How does a small helical protein grip a surface made mostly of loops? The target, a prealbumin-like fold domain-containing protein from Emticicia, poses that problem with a site where hydrophobic side chains lie among positive charges and exposed backbone groups.

Target sequence: MLVTLLACSSQTITPDVGSLDLKVTIGPLCPVEPCNKTTDDIRKVYEAYTFTVKEAKTGKVVLEKTLAYNGTNGVLKSTDMSVGEYELDFTPKSFFTKQGFPRPFTIEKNKTTQLEIAIDTGIR

Starting binder, a 94-residue minibinder: GYVEFEEGSLPYYLNIYRAAVYAFGDIKELFEIDEKLEKLLEKKNVSEKEYDKYADEISDIVMKKMPKKYLKKISKKKLKEKFRDALKEYKKNQ

Predicted complex (target, then binder):
């Protein structure tokens, strides 16, 4: 039994999972230059958006969280996602942000799916 | 760059209001504007009273956030009327 378990564990098949790496830019946020918004002001804008990931076939929500802000753009990362088809969406929507959502994407085994989203604030 | 909006259009006035609210307030107040607008645009029939109420509410948000030195240069009545008219025109062509 011990020898058999060690042999099985040494040759285990890796799970069929991949990762998502979402990058979000939100703008314009500074209608005049120089921008008078602090990093904290901008961070609050990013953190006010909630992103949702659903399995395409079932509609099951597998992720729902606000964006983090890294000083340049919004980020959202997820690991250990089952291989398959998904839809990305976010709230809230505005007059300027409705097109292109929900957005389909695929998770592939041992890969990171890179998505880039731009949110137009309608500020000019 | 970003495309400029045509003067008199609905996005033109939304830009003015959203920029003012963001400049002097926070993002949550933009979301309030967005929610009110989406509810109105989804209705099949909108009364004159409803157009006036919406335009008034949005104009109040903007005027509340503006520093008093700018309020002397801005007529709420005129802004409200222009926004209301742009909203009606957009809805008519929807």
């Amino acid at each position: 039994m011990l020898v058999t378990l060690l042999a099985c564990s040494s040759q285990t098949i890796t799970p069929d999972v991949g990762s998502l790496d979402l990058k979000v830019t939100i703008g314009p946020l500074c209608p005049v230059e120089p921008c008078n918004k602090t990093t904290d002001d901008i961070r609050k804008v990013y953190e006010a958006y909630t992103f949702t990931v659903k399995e395409a076939k079932t509609g099951k929500v597998v992720l729902e969280k606000t964006l983090a802000y890294n000083g340049t753009n919004g980020v959202l990362k997820s690991t250990d996602m089952s291989v398959g088809e998904y839809e990305l969406d976010f709230t809230p929507k505005s007059f300027f942000t409705k097109q292109g959502f929900p957005r389909p994407f695929t998770i592939e085994k041992n890969k990171t799916t890179q998505l880039e989203i731009a949110i137009d604030t309608g500020i000019r | 760059g970003y495309v400029e909006f045509e003067e008199g259009s609905l996005p033109y006035y939304l830009n003015i209001y959203r920029a003012a609210v963001y400049a002097f307030g926070d993002i949550k107040e933009l979301f309030e504007i967005d929610e009110k607008l989406e509810k109105l645009l989804e209705k099949k029939n909108v009364s004159e009273k409803e157009y006036d109420k919406y335009a008034d509410e949005i104009s109040d948000i903007v005027m509340k956030k503006m520093p008093k030195k700018y309020l002397k240069k801005i007529s709420k009545k005129k802004l409200k009327e222009k926004f209301r008219d742009a909203l009606k025109e957009y809805k008519k062509n929807q």

All structures here are computed, and every change in binding is a model's judgement of the interface, not a measurement. Each candidate makes one replacement in the best design so far and is compared with it.

## Candidate 1: F5L

Problem: What does F5L do in the binder's opening loop?

Solution: It is predicted to be very harmful. Phe5 lies against the target's Phe96, Gly122 and Arg124, whereas leucine yields no reliable complex. A flat ring probably covers this surface better than a branched chain.

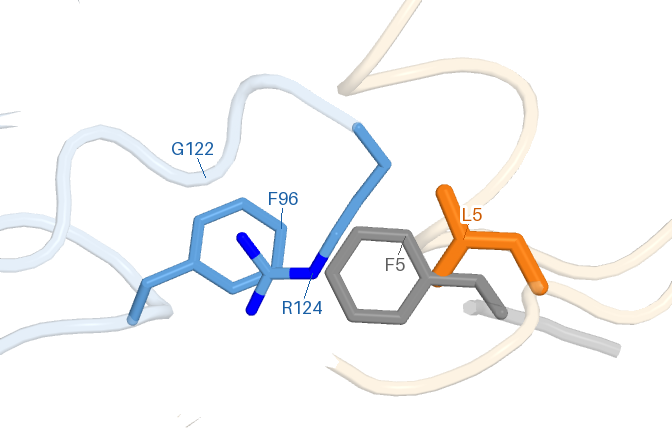
F5L beside target Phe96, Gly122 and Arg124, with the old side chain gray, the new one orange and target residues blue. Only one of the repeated predictions is pictured each time, with dashes for its possible hydrogen bonds; a bond that most other predictions lack is treated as absent in the text.

## Candidate 2: F31K

Problem: How does F31K, in helix 2, fare?

Solution: It ranks far worse. Phe31 touches the target's Ala48, Tyr49 and Pro92; with lysine, the binder cannot be placed with confidence. A long, charged chain may suit this largely nonpolar patch poorly.

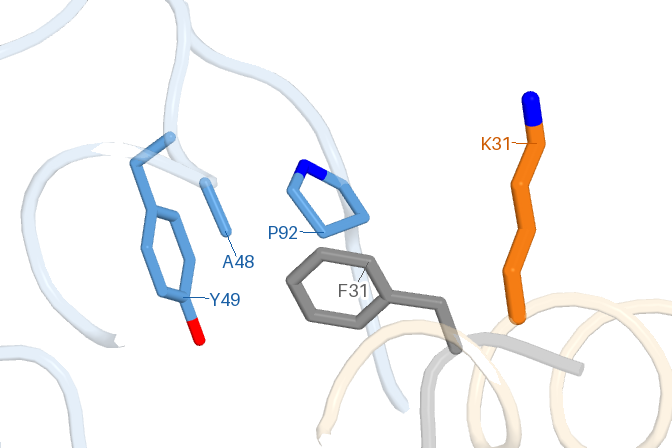
F31K with target Ala48, Tyr49 and Pro92.

## Candidate 3: F5Y

Problem: What follows from F5Y, which adds a hydroxyl to the loop's ring?

Solution: It is predicted to be helpful and is carried forward. Tyr5 keeps the packing against target Phe96, Gly122 and Arg124 and adds a hydrogen bond to the Gly122 backbone, a likely source of the gain. Other contacts shift too: binder Tyr22, for instance, now hydrogen-bonds to target Tyr49.

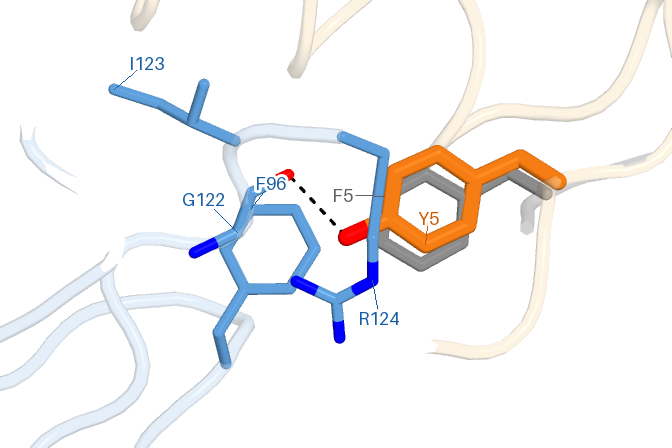
F5Y with target Phe96, Gly122, Ile123 and Arg124.

## Candidate 4: G25I

Problem: What happens with G25I, in the loop between helices 1 and 2?

Solution: It comes out behind in the prediction. Neither residue steadily touches the target, but binder Ala23 loses contact with target Pro31. The turn may need glycine's backbone freedom.

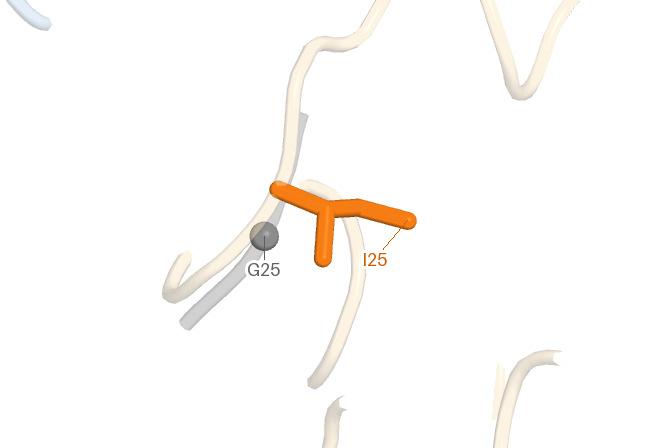
G25I, with no target residue close enough to draw.

## Candidate 5: L10M

Problem: How does L10M, in helix 1, compare?

Solution: It is a poorer predicted binder. Both side chains rest on target Phe95, and binder Ile27 even gains contact with target Ala48, so the contacts do not explain the decline.

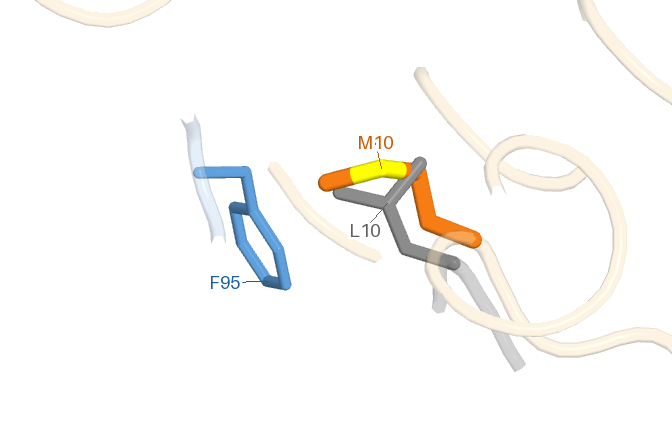
L10M with target Phe95.

## Candidate 6: Y22E

Problem: What is the effect of Y22E, late in helix 1?

Solution: It is predicted to be strongly deleterious. Tyr22 nestles among the target's Leu29, Val45, Thr121 and Ile123, hydrogen-bonds to Tyr49, and uses its backbone to bond with Lys37. Glutamate gives no dependable pose, plausibly because it removes the ring and puts a charge among nonpolar groups.

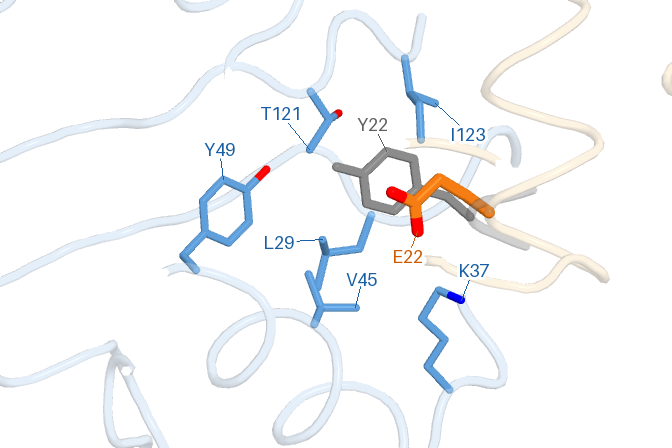
Y22E with target Leu29, Lys37, Val45, Tyr49, Thr121 and Ile123.

## Candidate 7: P11N

Problem: Where does P11N, early in helix 1, leave the design?

Solution: It comes out far behind in the prediction. Pro11 sits against target Phe95 and Phe96, and with asparagine the docking becomes uncertain. Proline's rigid, nonpolar ring probably suits these aromatic faces better than an amide does.

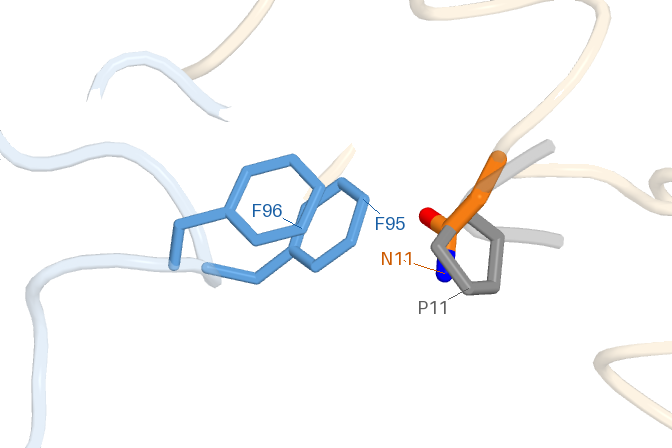
P11N with target Phe95 and Phe96.

## Candidate 8: E38Q

Problem: What comes of E38Q, which removes a charge from helix 2?

Solution: It is predicted to be neutral and is not kept. Gln38 gives up the salt bridge to target Lys98, retains a hydrogen bond to the Phe95 backbone and touches Ser94. The salt bridge therefore seems dispensable.

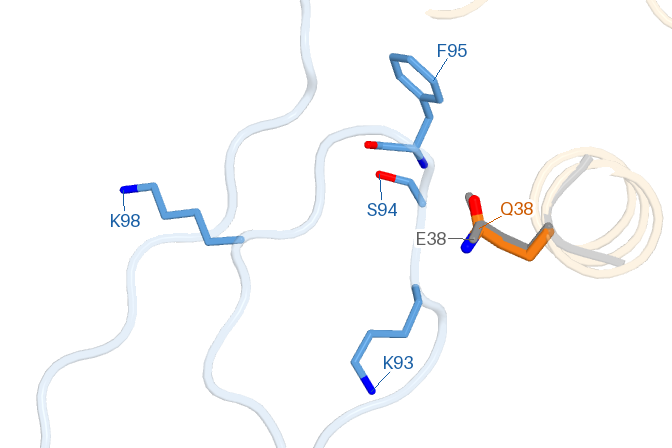
E38Q with target Lys93, Ser94, Phe95 and Lys98.

## Candidate 9: L41K

Problem: How does the design respond to L41K, further along helix 2?

Solution: It ranks far worse. Leu41 leans on target Phe95, while lysine leaves no trustworthy complex. Lost hydrophobic packing may be responsible, perhaps with repulsion from the target's nearby Lys98.

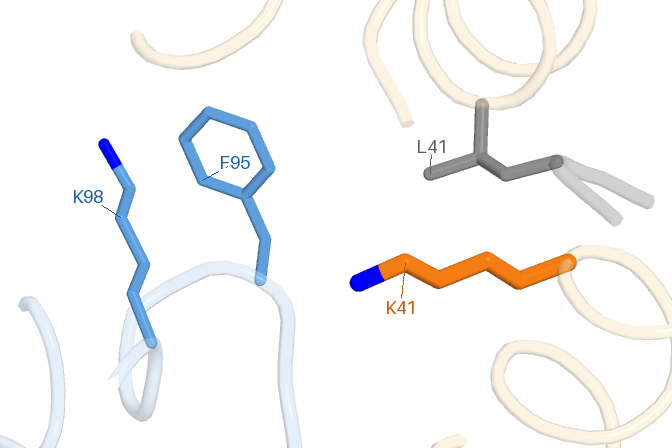
L41K with target Phe95 and Lys98.

## Candidate 10: I27D

Problem: What does I27D do near the start of helix 2?

Solution: It is predicted to be very harmful. Ile27 only grazes target Lys44 and Ala48, yet aspartate produces no convincing pose. Such light contact explains little, though a charge here could disturb the binder's own packing.

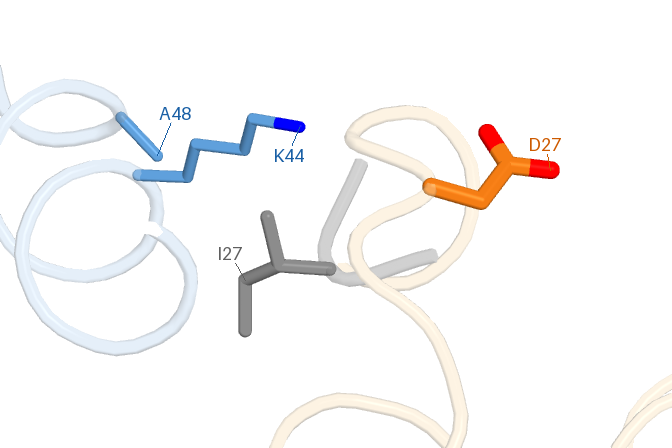
I27D with target Lys44 and Ala48.

## Candidate 11: A23P

Problem: How does A23P, at the end of helix 1, turn out?

Solution: It is predicted to be harmless, without improving on the best design so far. Ala23 contacts target Pro31, whereas proline just brushes Leu29, Cys30, Pro31 and Lys37. The helix end may tolerate a ring that would disrupt its middle.

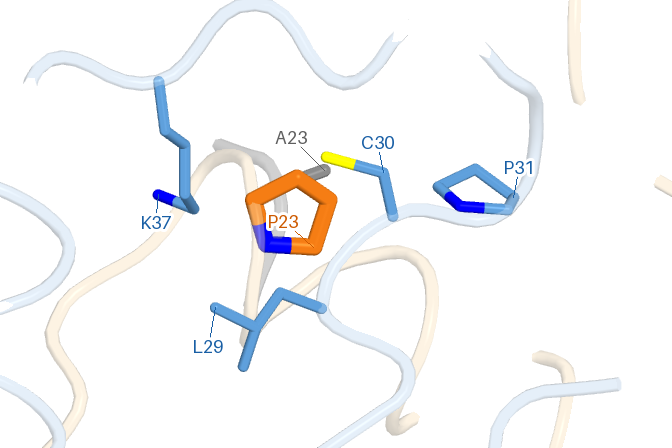
A23P with target Leu29, Cys30, Pro31 and Lys37.

## Candidate 12: L41V

Problem: What results from L41V, which shortens a helix 2 side chain?

Solution: It is a much poorer predicted binder. Leucine's contact with target Phe95 gives way to an uncertain pose, as with lysine. Nonpolar character alone seems insufficient: valine is shorter and less suited to helices.

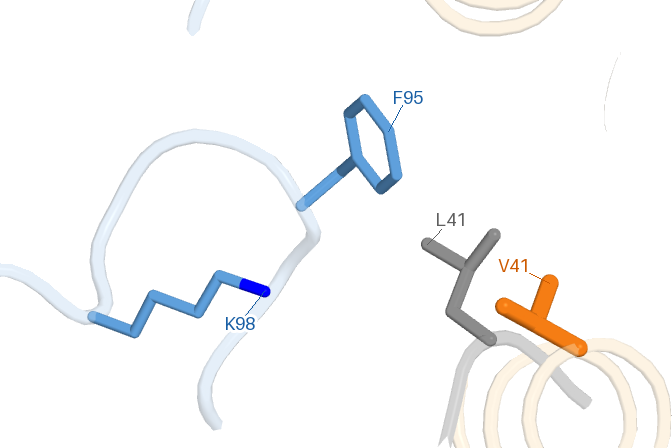
L41V with target Phe95 and Lys98.

## Candidate 13: R18N

Problem: What is the outcome of R18N, within helix 1?

Solution: It comes out ahead in the prediction and becomes the best design so far. Like arginine, Asn18 touches target Phe96 and hydrogen-bonds to the Thr121 backbone. Binder Phe24 and Ile27 gain contact with target Pro31 and Ala48, respectively, while some other contacts lapse. A compact, neutral amide may make the same bond more easily near the target's positive charges.

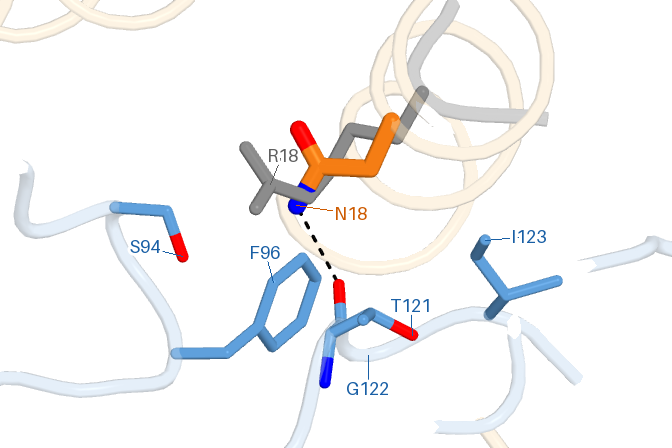
R18N with target Ser94, Phe96, Thr121, Gly122 and Ile123.

## Candidate 14: A23G

Problem: How does A23G, which removes a methyl from the end of helix 1, fare?

Solution: It ranks worse. In the best design so far, Ala23 touches target Cys30, and its backbone hydrogen-bonds to Leu29 and Lys37. Glycine keeps only glancing contacts. Since proline was tolerated despite equally light contact, added flexibility may be the cost.

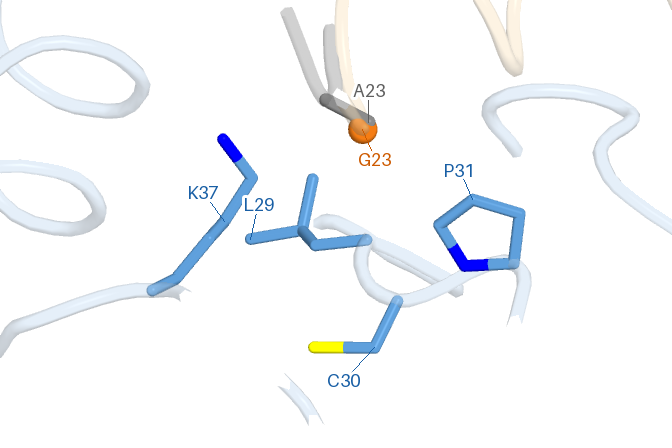
A23G with target Leu29, Cys30, Pro31 and Lys37.

## Candidate 15: F31G

Problem: What follows from F31G, which removes a helix 2 side chain?

Solution: It is predicted to be strongly beneficial and is carried forward. Phe31 by now rests only on target Pro92, and glycine scarcely reaches Pro92 or Lys93. However, binder Leu30 now meets target Pro92, Ile27 meets target Val45, and Val3 regains a backbone hydrogen bond to target Arg124. Removing bulk may let the helix settle closer, which the long, charged lysine would not allow.

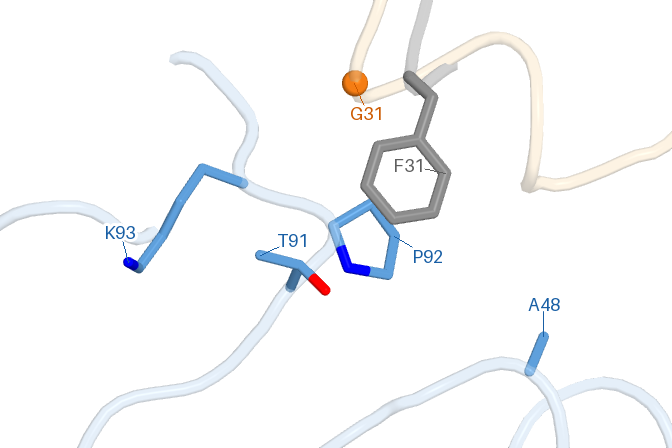
F31G with target Ala48, Thr91, Pro92 and Lys93.

## Candidate 16: G25I

Problem: What does the loop replacement G25I do now that Asn18 and Gly31 are present?

Solution: It comes out far behind in the prediction. Unlike glycine, Ile25 reaches target Asp41, Lys44 and Val45, but binder Phe24 loses target Pro31 and Ile27 loses target Val45. Isoleucine again appears to unsettle the turn at its neighbors' expense.

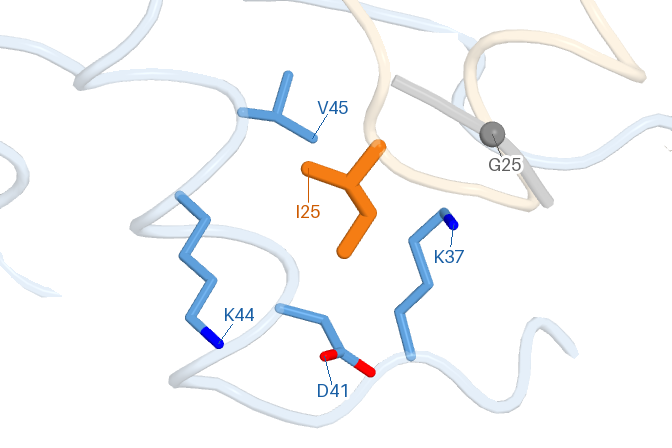
G25I with target Lys37, Asp41, Lys44 and Val45, the old binder laid onto the new pose.

## Candidate 17: E38D

Problem: How does E38D, a shorter acid in helix 2, compare?

Solution: It ranks about the same and is not kept. Asp38 preserves the salt bridge to target Lys98 but no longer packs against it, and binder Val3 loses its bond to target Arg124. As with glutamine, the position appears forgiving.

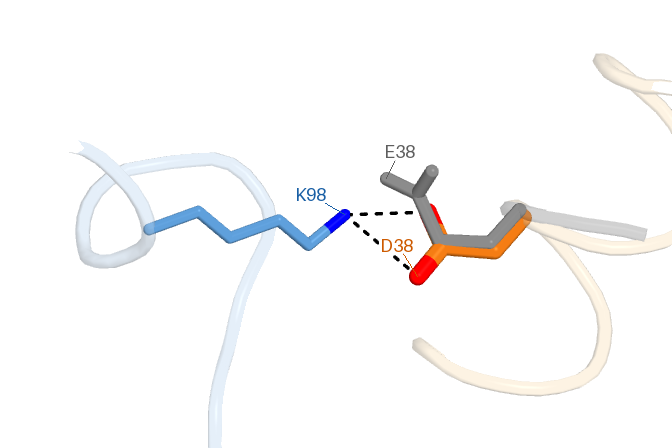
E38D with target Lys98.

## What the target wants

The best design overall is candidate 15, combining F5Y, R18N and F31G. It is a far better predicted binder than the start, with a confidently modelled interface.

Final sequence: GYVEYEEGSLPYYLNIYNAAVYAFGDIKELGEIDEKLEKLLEKKNVSEKEYDKYADEISDIVMKKMPKKYLKKISKKKLKEKFRDALKEYKKNQ

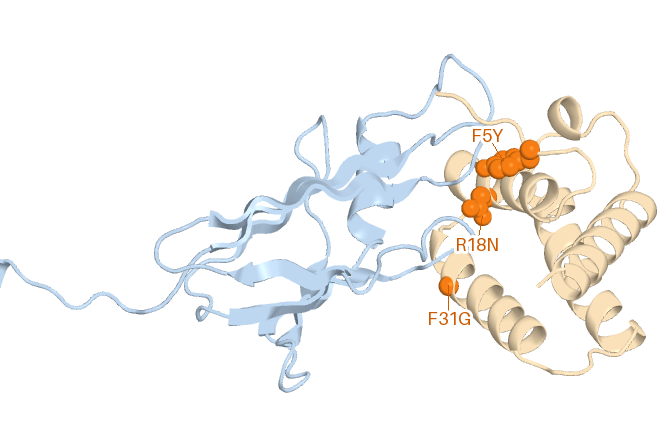
The final complex, target pale blue and binder pale orange, with side chains that differ from the start as orange spheres.

The predictions favor nonpolar cover for the target's Phe95 and Phe96, supplied by binder Pro11, Leu14 and Tyr90. They also prefer leucine at binder positions 10 and 41, although neither steadily contacts the target in the final model. Along the target's stretch from Thr121 to Arg124, they favor partners for the backbone: Tyr5, with its ring and hydroxyl, and the amides of Asn15 and Asn18.

Binder Tyr22 and Ile27 carry the patch around target Val45, where the predictions favor hydrophobic bulk, while glycine at binder position 31 seems to make room for neighbors. Binder Asp34 and Glu38 pair with target Lys98, though position 38 accepts glutamine or aspartate.

The predictions argue against acids at binder positions 22 and 27, lysine at 31 or 41, asparagine at 11, valine at 41 and losing the ring at 5. Around the first turn between helices, they favor keeping glycine at 25 and avoiding it at 23.